Client: The target is an XRE-family HTH domain transcriptional regulator from Granulicella.

Target sequence: MNDLRKRNSHAKPHQDVSTRFGQRIKELRTQRNLTQVGMAREFGINRSYISQLERGRKSVSLNTIEILALGLKLSIAELLSGI

Starting nanobody: QVQLQESGGGLVQPGGSLRLSCTASESDFIIYSTGWYRQISGKERELVARIIRIRNRADYSDSVKGRFTITRDNTKNTVYLQMNSLKRGDTAVYYCNAVGFDDDDKGDIWGQGTQVTVSS

Predicted structure:
Amino acid sequence: MNDLRKRNSHAKPHQDVSTRFGQRIKELRTQRNLTQVGMAREFGINRSYISQLERGRKSVSLNTIEILALGLKLSIAELLSGI
Amino acid sequence: QVQLQESGGGLVQPGGSLRLSCTASESDFIIYSTGWYRQISGKERELVARIIRIRNRADYSDSVKGRFTITRDNTKNTVYLQMNSLKRGDTAVYYCNAVGFDDDDKGDIWGQGTQVTVSS
Repeated sequence: MNDLRKRNSHAKPHQDVSTRFGQRIKELRTQRNLTQVGMAREFGINRSYISQLERGRKSVSLNTIEILALGLKLSIAELLSGI
Repeated sequence: QVQLQESGGGLVQPGGSLRLSCTASESDFIIYSTGWYRQISGKERELVARIIRIRNRADYSDSVKGRFTITRDNTKNTVYLQMNSLKRGDTAVYYCNAVGFDDDDKGDIWGQGTQVTVSS
């Protein structure tokens, strides 16, 4: 029995910066009582994009960070706090 | 890729009203602003109105201030241009334009244009 999937189950997911950023965005969104759909409508960002972003699946540009900060009414520094 | 679907043009008498709409398809392209430009026959394309989506801030050319209103529908990916008190000088092809970002690349997308004709 040599199943690489079973052996890989011992590894915890690595929390790279994209994963930490996605967690930060989810935290900020839920604190404001926004659903992903609600955030999509308010920010003009595709809901699927927000879902992928929160799961750490997106490497965001500085322009995307600025749009998110503007929508959340934060500075870029405040948005990235604690990452 | 993101596409813009325009509607609402046509023929109207002076003093009349029209509403243009511009709907962006779903994509990973993040729209920063949406606007309307027009090209009057024999002239260069000029800005009519533009809305910065995240701040909901609208800018107008002087020639349309007080007559035209640009708005965004929060439930749809749609921007409207309400055109009131239309004049013969408003006759033009009107183009929707979206400026935004696809990953690191800034870009802008243009609609195909819709004819607005103000004539008695």

Consultant: All structures and binding effects here are computed predictions, not laboratory measurements.

Client: Numbering sequentially along each chain, the first candidate takes binder Asp28 to Glu in CDR1 and Phe101 to Gln in CDR3. How does it fare?

Consultant: It ranks lower than the starting design, which remains the baseline. One edit lengthens an acid and the other replaces a ring with an amide, but neither design has a reliable placement on the target, so contacts cannot explain the drop.

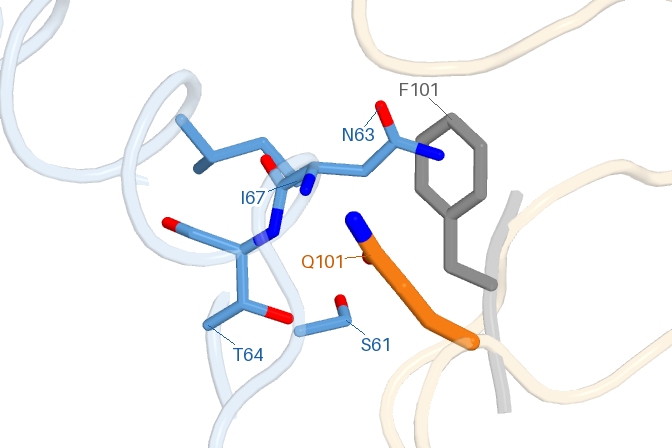
Phe101 to Gln near target Ser61, Asn63, Thr64 and Ile67, with the old side chain gray, the new orange and target residues blue. Only one of the repeated predictions is pictured each time, with dashes for its possible hydrogen bonds; the discussion ignores those that don't recur across predictions.

Client: What about Ser27 to Leu with Ile30 to Thr, both in CDR1?

Consultant: That is a predicted loss. The loop gains a hydrophobic side chain at one position and loses one at another, and the pose remains uncertain.

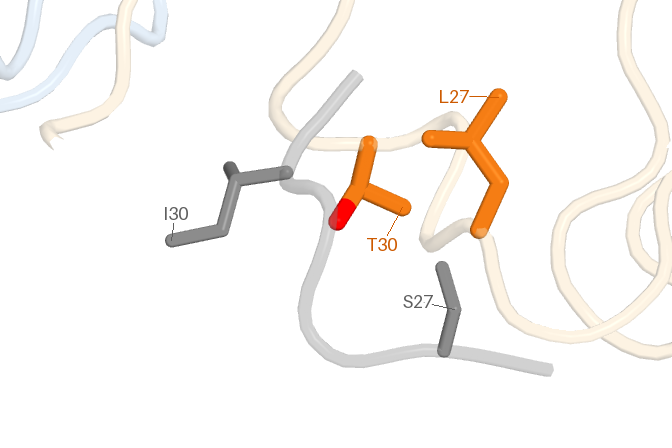
Ser27 to Leu and Ile30 to Thr, with the old binder overlaid on the new pose and no target residue close enough to draw.

Client: And Asp28 to Tyr with Asp103 to Gly in CDR3?

Consultant: The pair is predicted to be neutral, so the baseline stays. Removing these two negative charges does not settle the binder onto a site.

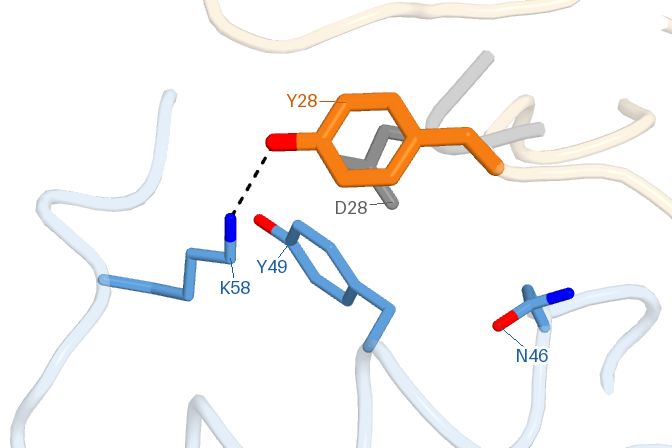
Asp28 to Tyr near target Asn46, Tyr49 and Lys58.

Client: Suppose we take Ile54 to Val in CDR2 and Gly107 to Gln in CDR3?

Consultant: The ranking is about the same. Valine trims one carbon and glutamine adds a polar side chain, with no dependable contacts before or after.

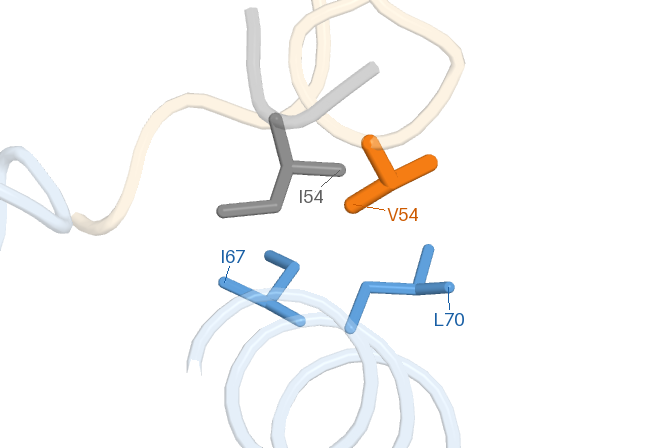
Ile54 to Val near target Ile67 and Leu70, with the old binder overlaid on the new pose.

Client: How about Arg53 to Tyr with Ile54 to Trp, both in CDR2?

Consultant: This is expected to be a weaker binder. Two adjacent rings might be hard to accommodate, though without a trustworthy pose that is a guess.

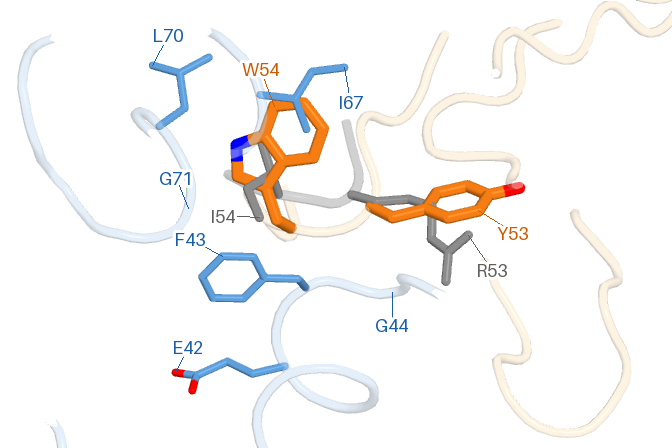
Arg53 to Tyr and Ile54 to Trp near target Glu42, Phe43, Gly44, Ile67, Leu70 and Gly71.

Client: What does Ile30 to Ser do alone?

Consultant: It is predicted to be deleterious. The pose is still unresolved, but both polar replacements here appear in lower-ranked candidates, suggesting that isoleucine's hydrophobic bulk is useful.

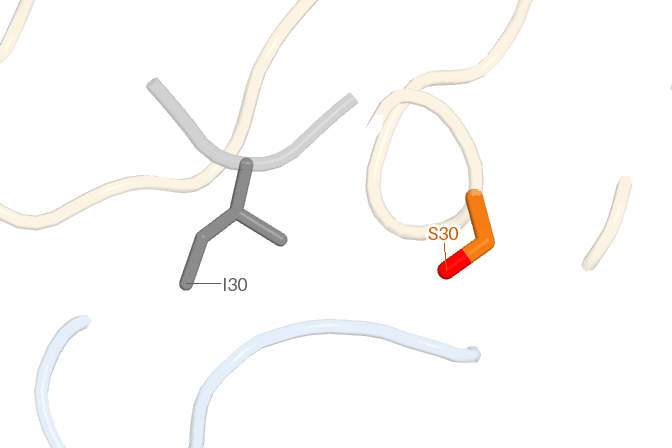
Ile30 to Ser, with the old binder overlaid on the new pose and no target residue close enough to draw.

Client: And Arg53 to Phe with Phe101 to Leu?

Consultant: Together they rank lower. CDR2 gains a ring while CDR3 loses one, and there are no reliable contacts to separate their effects.

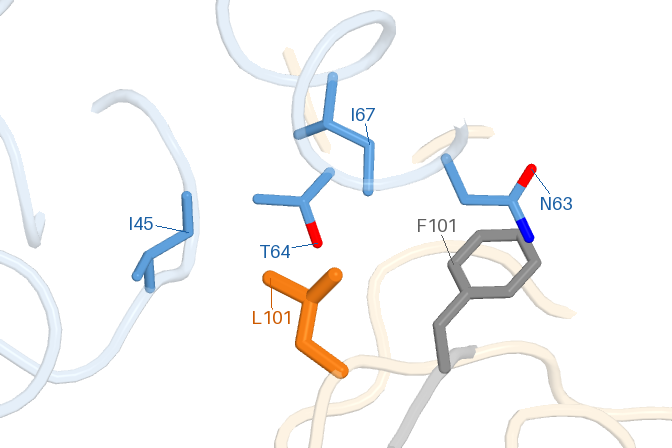
Phe101 to Leu near target Ile45, Asn63, Thr64 and Ile67.

Client: What about just Phe101 to His?

Consultant: A predicted loss. Histidine keeps a ring but is smaller and more polar. Although the placement stays uncertain, this single edit suggests the position favors phenylalanine's larger nonpolar surface.

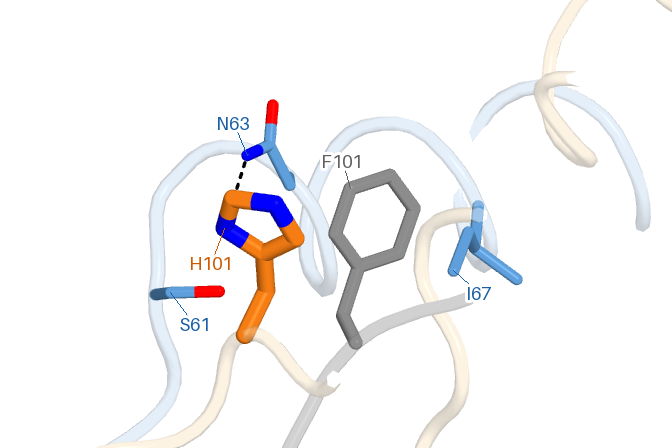
Phe101 to His near target Ser61, Asn63 and Ile67.

Client: How does Glu26 to Asp in CDR1 do?

Consultant: It ranks lower. The charge is preserved on a shorter side chain, so reach or loop shape may matter, but no firm contact shows which.

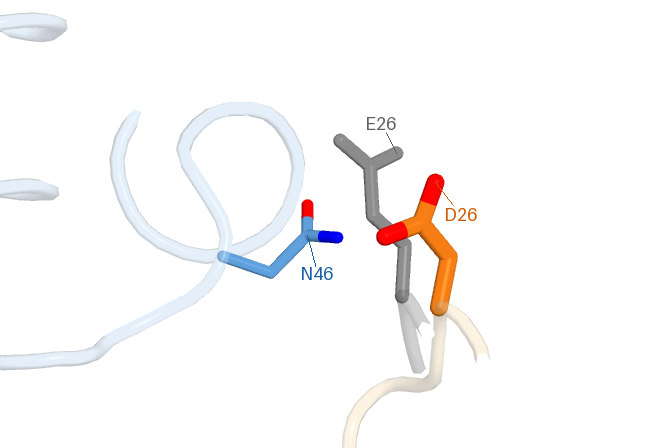
Glu26 to Asp near target Asn46.

Client: And Glu26 to Thr?

Consultant: Expect a weaker binder, again with no settled pose. Both replacements are shorter than glutamate, which fits a preference for length without proving it.

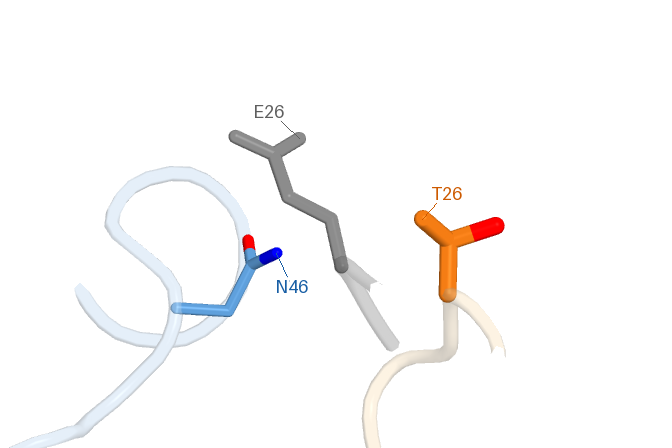
Glu26 to Thr near target Asn46.

Client: What happens with Asp103 to Ser?

Consultant: The prediction is neutral and the pose undetermined. Alongside the earlier glycine candidate, this suggests the charge here matters little to the starting design.

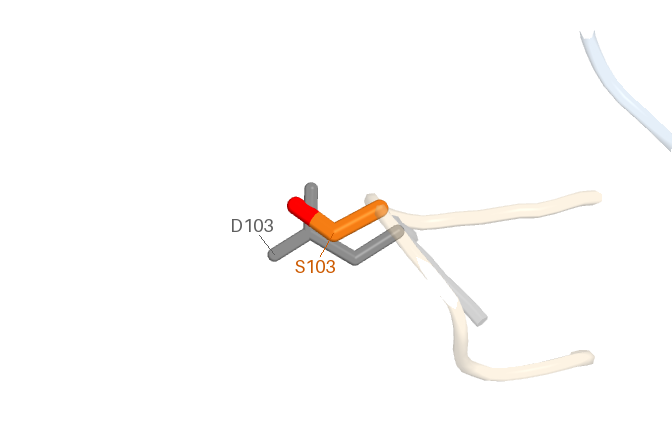
Asp103 to Ser, with no target residue close enough to draw.

Client: What about Ser27 to Leu with Asp28 to Trp?

Consultant: These are predicted to be deleterious, and the binder still finds no convincing site. Both candidates with Leu27 rank lower, but each has another edit that could be responsible.

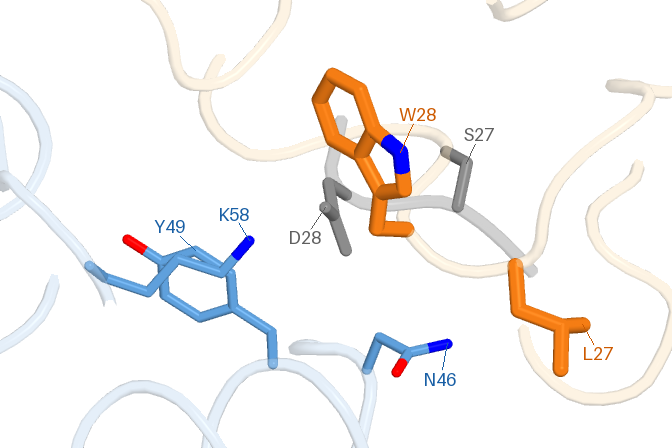
Ser27 to Leu and Asp28 to Trp near target Asn46, Tyr49 and Lys58.

Client: And Arg53 to Ile?

Consultant: That is a large predicted gain, and it becomes the baseline. A credible pose now emerges, with Ile53 grazing target Glu42, Phe43 and Gly44, where a helix gives way to a loop. Such light contact hardly explains the size of the gain. A compact hydrophobic residue may let its neighbors seat where the long, charged arginine does not. The candidates with tyrosine or phenylalanine here rank lower, though both carry other edits.

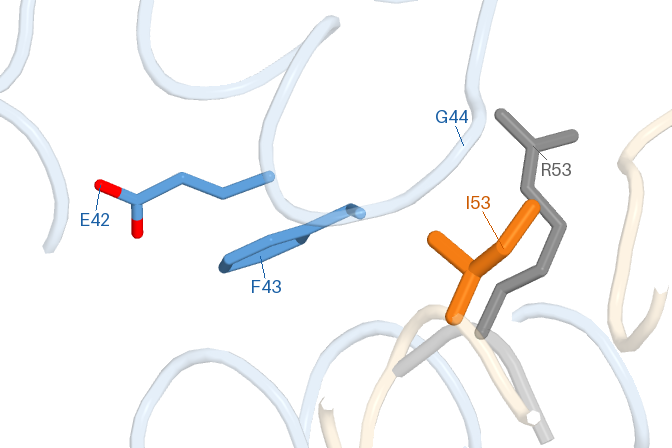
Arg53 to Ile near target Glu42, Phe43 and Gly44.

Client: From there, what about Phe29 to Asp in CDR1 with Ile54 to Val?

Consultant: It ranks far lower, so neither edit is kept. Binder residue 29 only brushes target Gly44, before and after. Ile54 rests against target Phe43, Ile67, Leu70 and Gly71, whereas valine retains only Ile67 and Leu70. Thinner packing could contribute, as could a charge replacing a ring that may support CDR1.

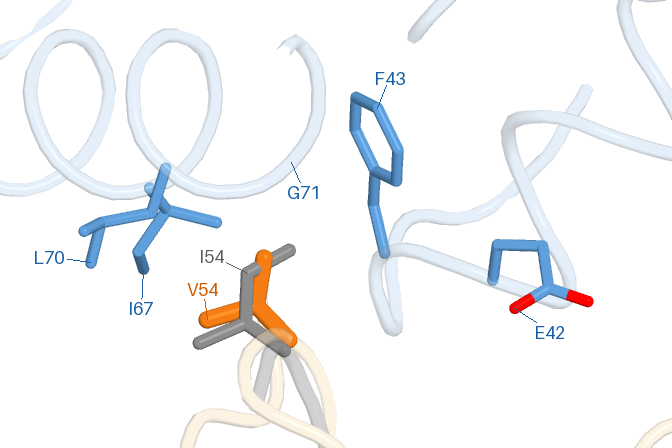
Ile54 to Val near target Glu42, Phe43, Ile67, Leu70 and Gly71.

Client: And Ile54 to Val with Arg55 to Leu in CDR2?

Consultant: This is expected to be a stronger binder, and both edits join the baseline. Val54 gives up target Gly71 but holds Phe43, Ile67 and Leu70. Leu55 lies against target Leu70 as arginine does, plausibly a better match for that nonpolar side chain. Neither edit can take sole credit, but valine's presence here casts suspicion on Asp29 in the previous candidate.

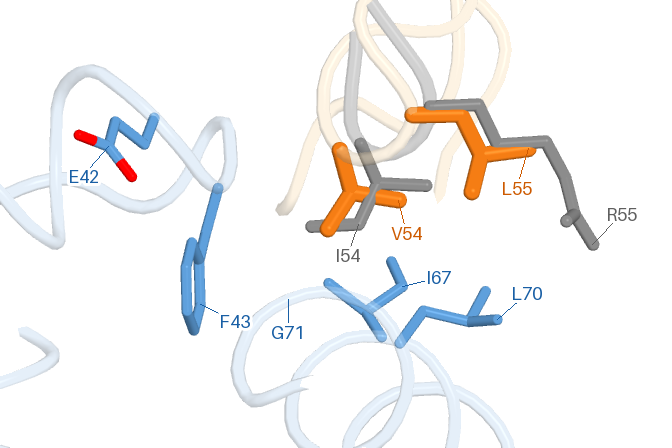
Ile54 to Val and Arg55 to Leu near target Glu42, Phe43, Ile67, Leu70 and Gly71.

Client: What about Thr34 to Ile in CDR1 with Asp104 to Gly in CDR3?

Consultant: The pair is predicted to be beneficial and carries forward into the baseline. Binder residue 34 has no persistent target contact in either form. Asp104 has none either, but Gly104 forms a hydrogen bond through its backbone to target Asn63, perhaps helped by glycine's flexibility. Binder Ile53 also now packs against target Gly44. An indirect contribution from Ile34 remains possible.

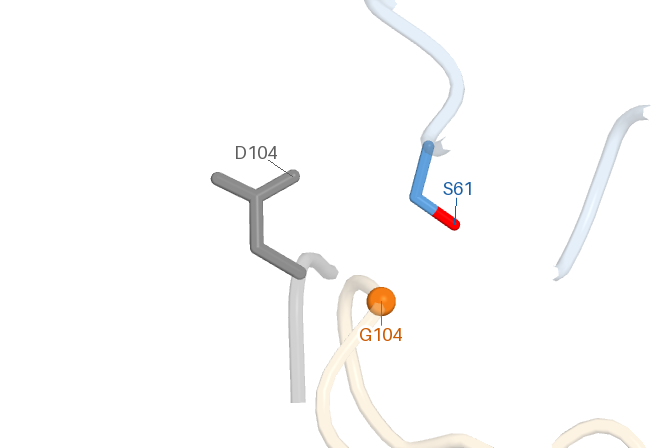
Asp104 to Gly near target Ser61.

Client: And Asp28 to Leu with Phe101 to Tyr?

Consultant: A large predicted loss, leaving the baseline unchanged. In the baseline, Asp28 sits against target Tyr49, and Phe101 against target Asn63 and Ile67. With the edits, the pose becomes unreliable. Tyrosine's hydroxyl may fit poorly, or leucine may disturb CDR1; the two cannot be separated.

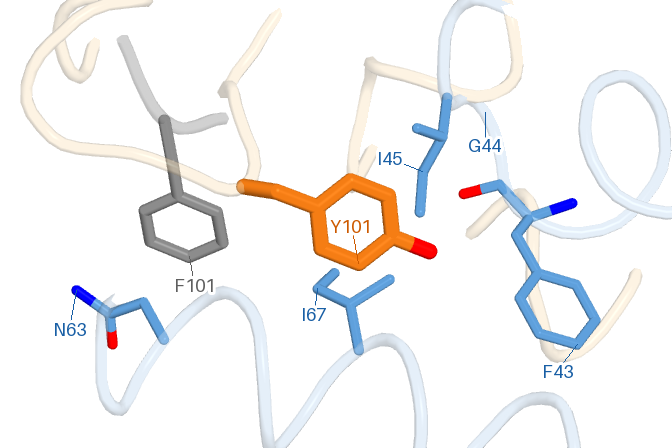
Phe101 to Tyr near target Phe43, Gly44, Ile45, Asn63 and Ile67, with the variant overlaid on the earlier design's pose.

Client: Which design is best overall?

Consultant: The one combining Thr34 to Ile, Arg53 to Ile, Ile54 to Val, Arg55 to Leu and Asp104 to Gly. It ranks far higher than the start, with moderate confidence in its predicted interface.

Final sequence: QVQLQESGGGLVQPGGSLRLSCTASESDFIIYSIGWYRQISGKERELVARIIIVLNRADYSDSVKGRFTITRDNTKNTVYLQMNSLKRGDTAVYYCNAVGFDDGDKGDIWGQGTQVTVSS

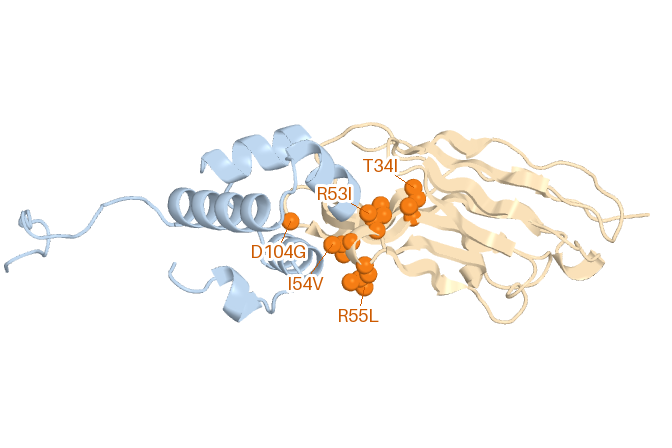
The final complex, with the target pale blue, the binder pale orange and side chains differing from the start as orange spheres.

Client: What does this target want from a binder?

Consultant: The predictions favor hydrophobic coverage around target Ile67, which binder Ile30, Tyr32, Val54 and Phe101 all touch. Ile30 also reaches target Ile45, Tyr49 and Thr64. In CDR2 they favor aliphatic side chains: Ile53 against target Gly44, Val54 against Phe43 and Leu70, and Leu55 against Leu70.

Hydrogen bonds involving backbone complete the modelled interface. Binder Ile31 pairs backbone to backbone with target Gly44, flexible Gly104 bonds to target Asn63, and framework Arg72 bonds to the backbone of target Arg41. Binder Thr75 also rests on that arginine, and Asp28 on target Tyr49.

In the binder, the predictions argue against arginine at 53, polar replacements for Ile30, shortening Glu26 and replacing Phe101. Rings at 53 and 54, leucine at 27 and aspartate at 29 also look unfavorable, though that evidence comes only from paired edits.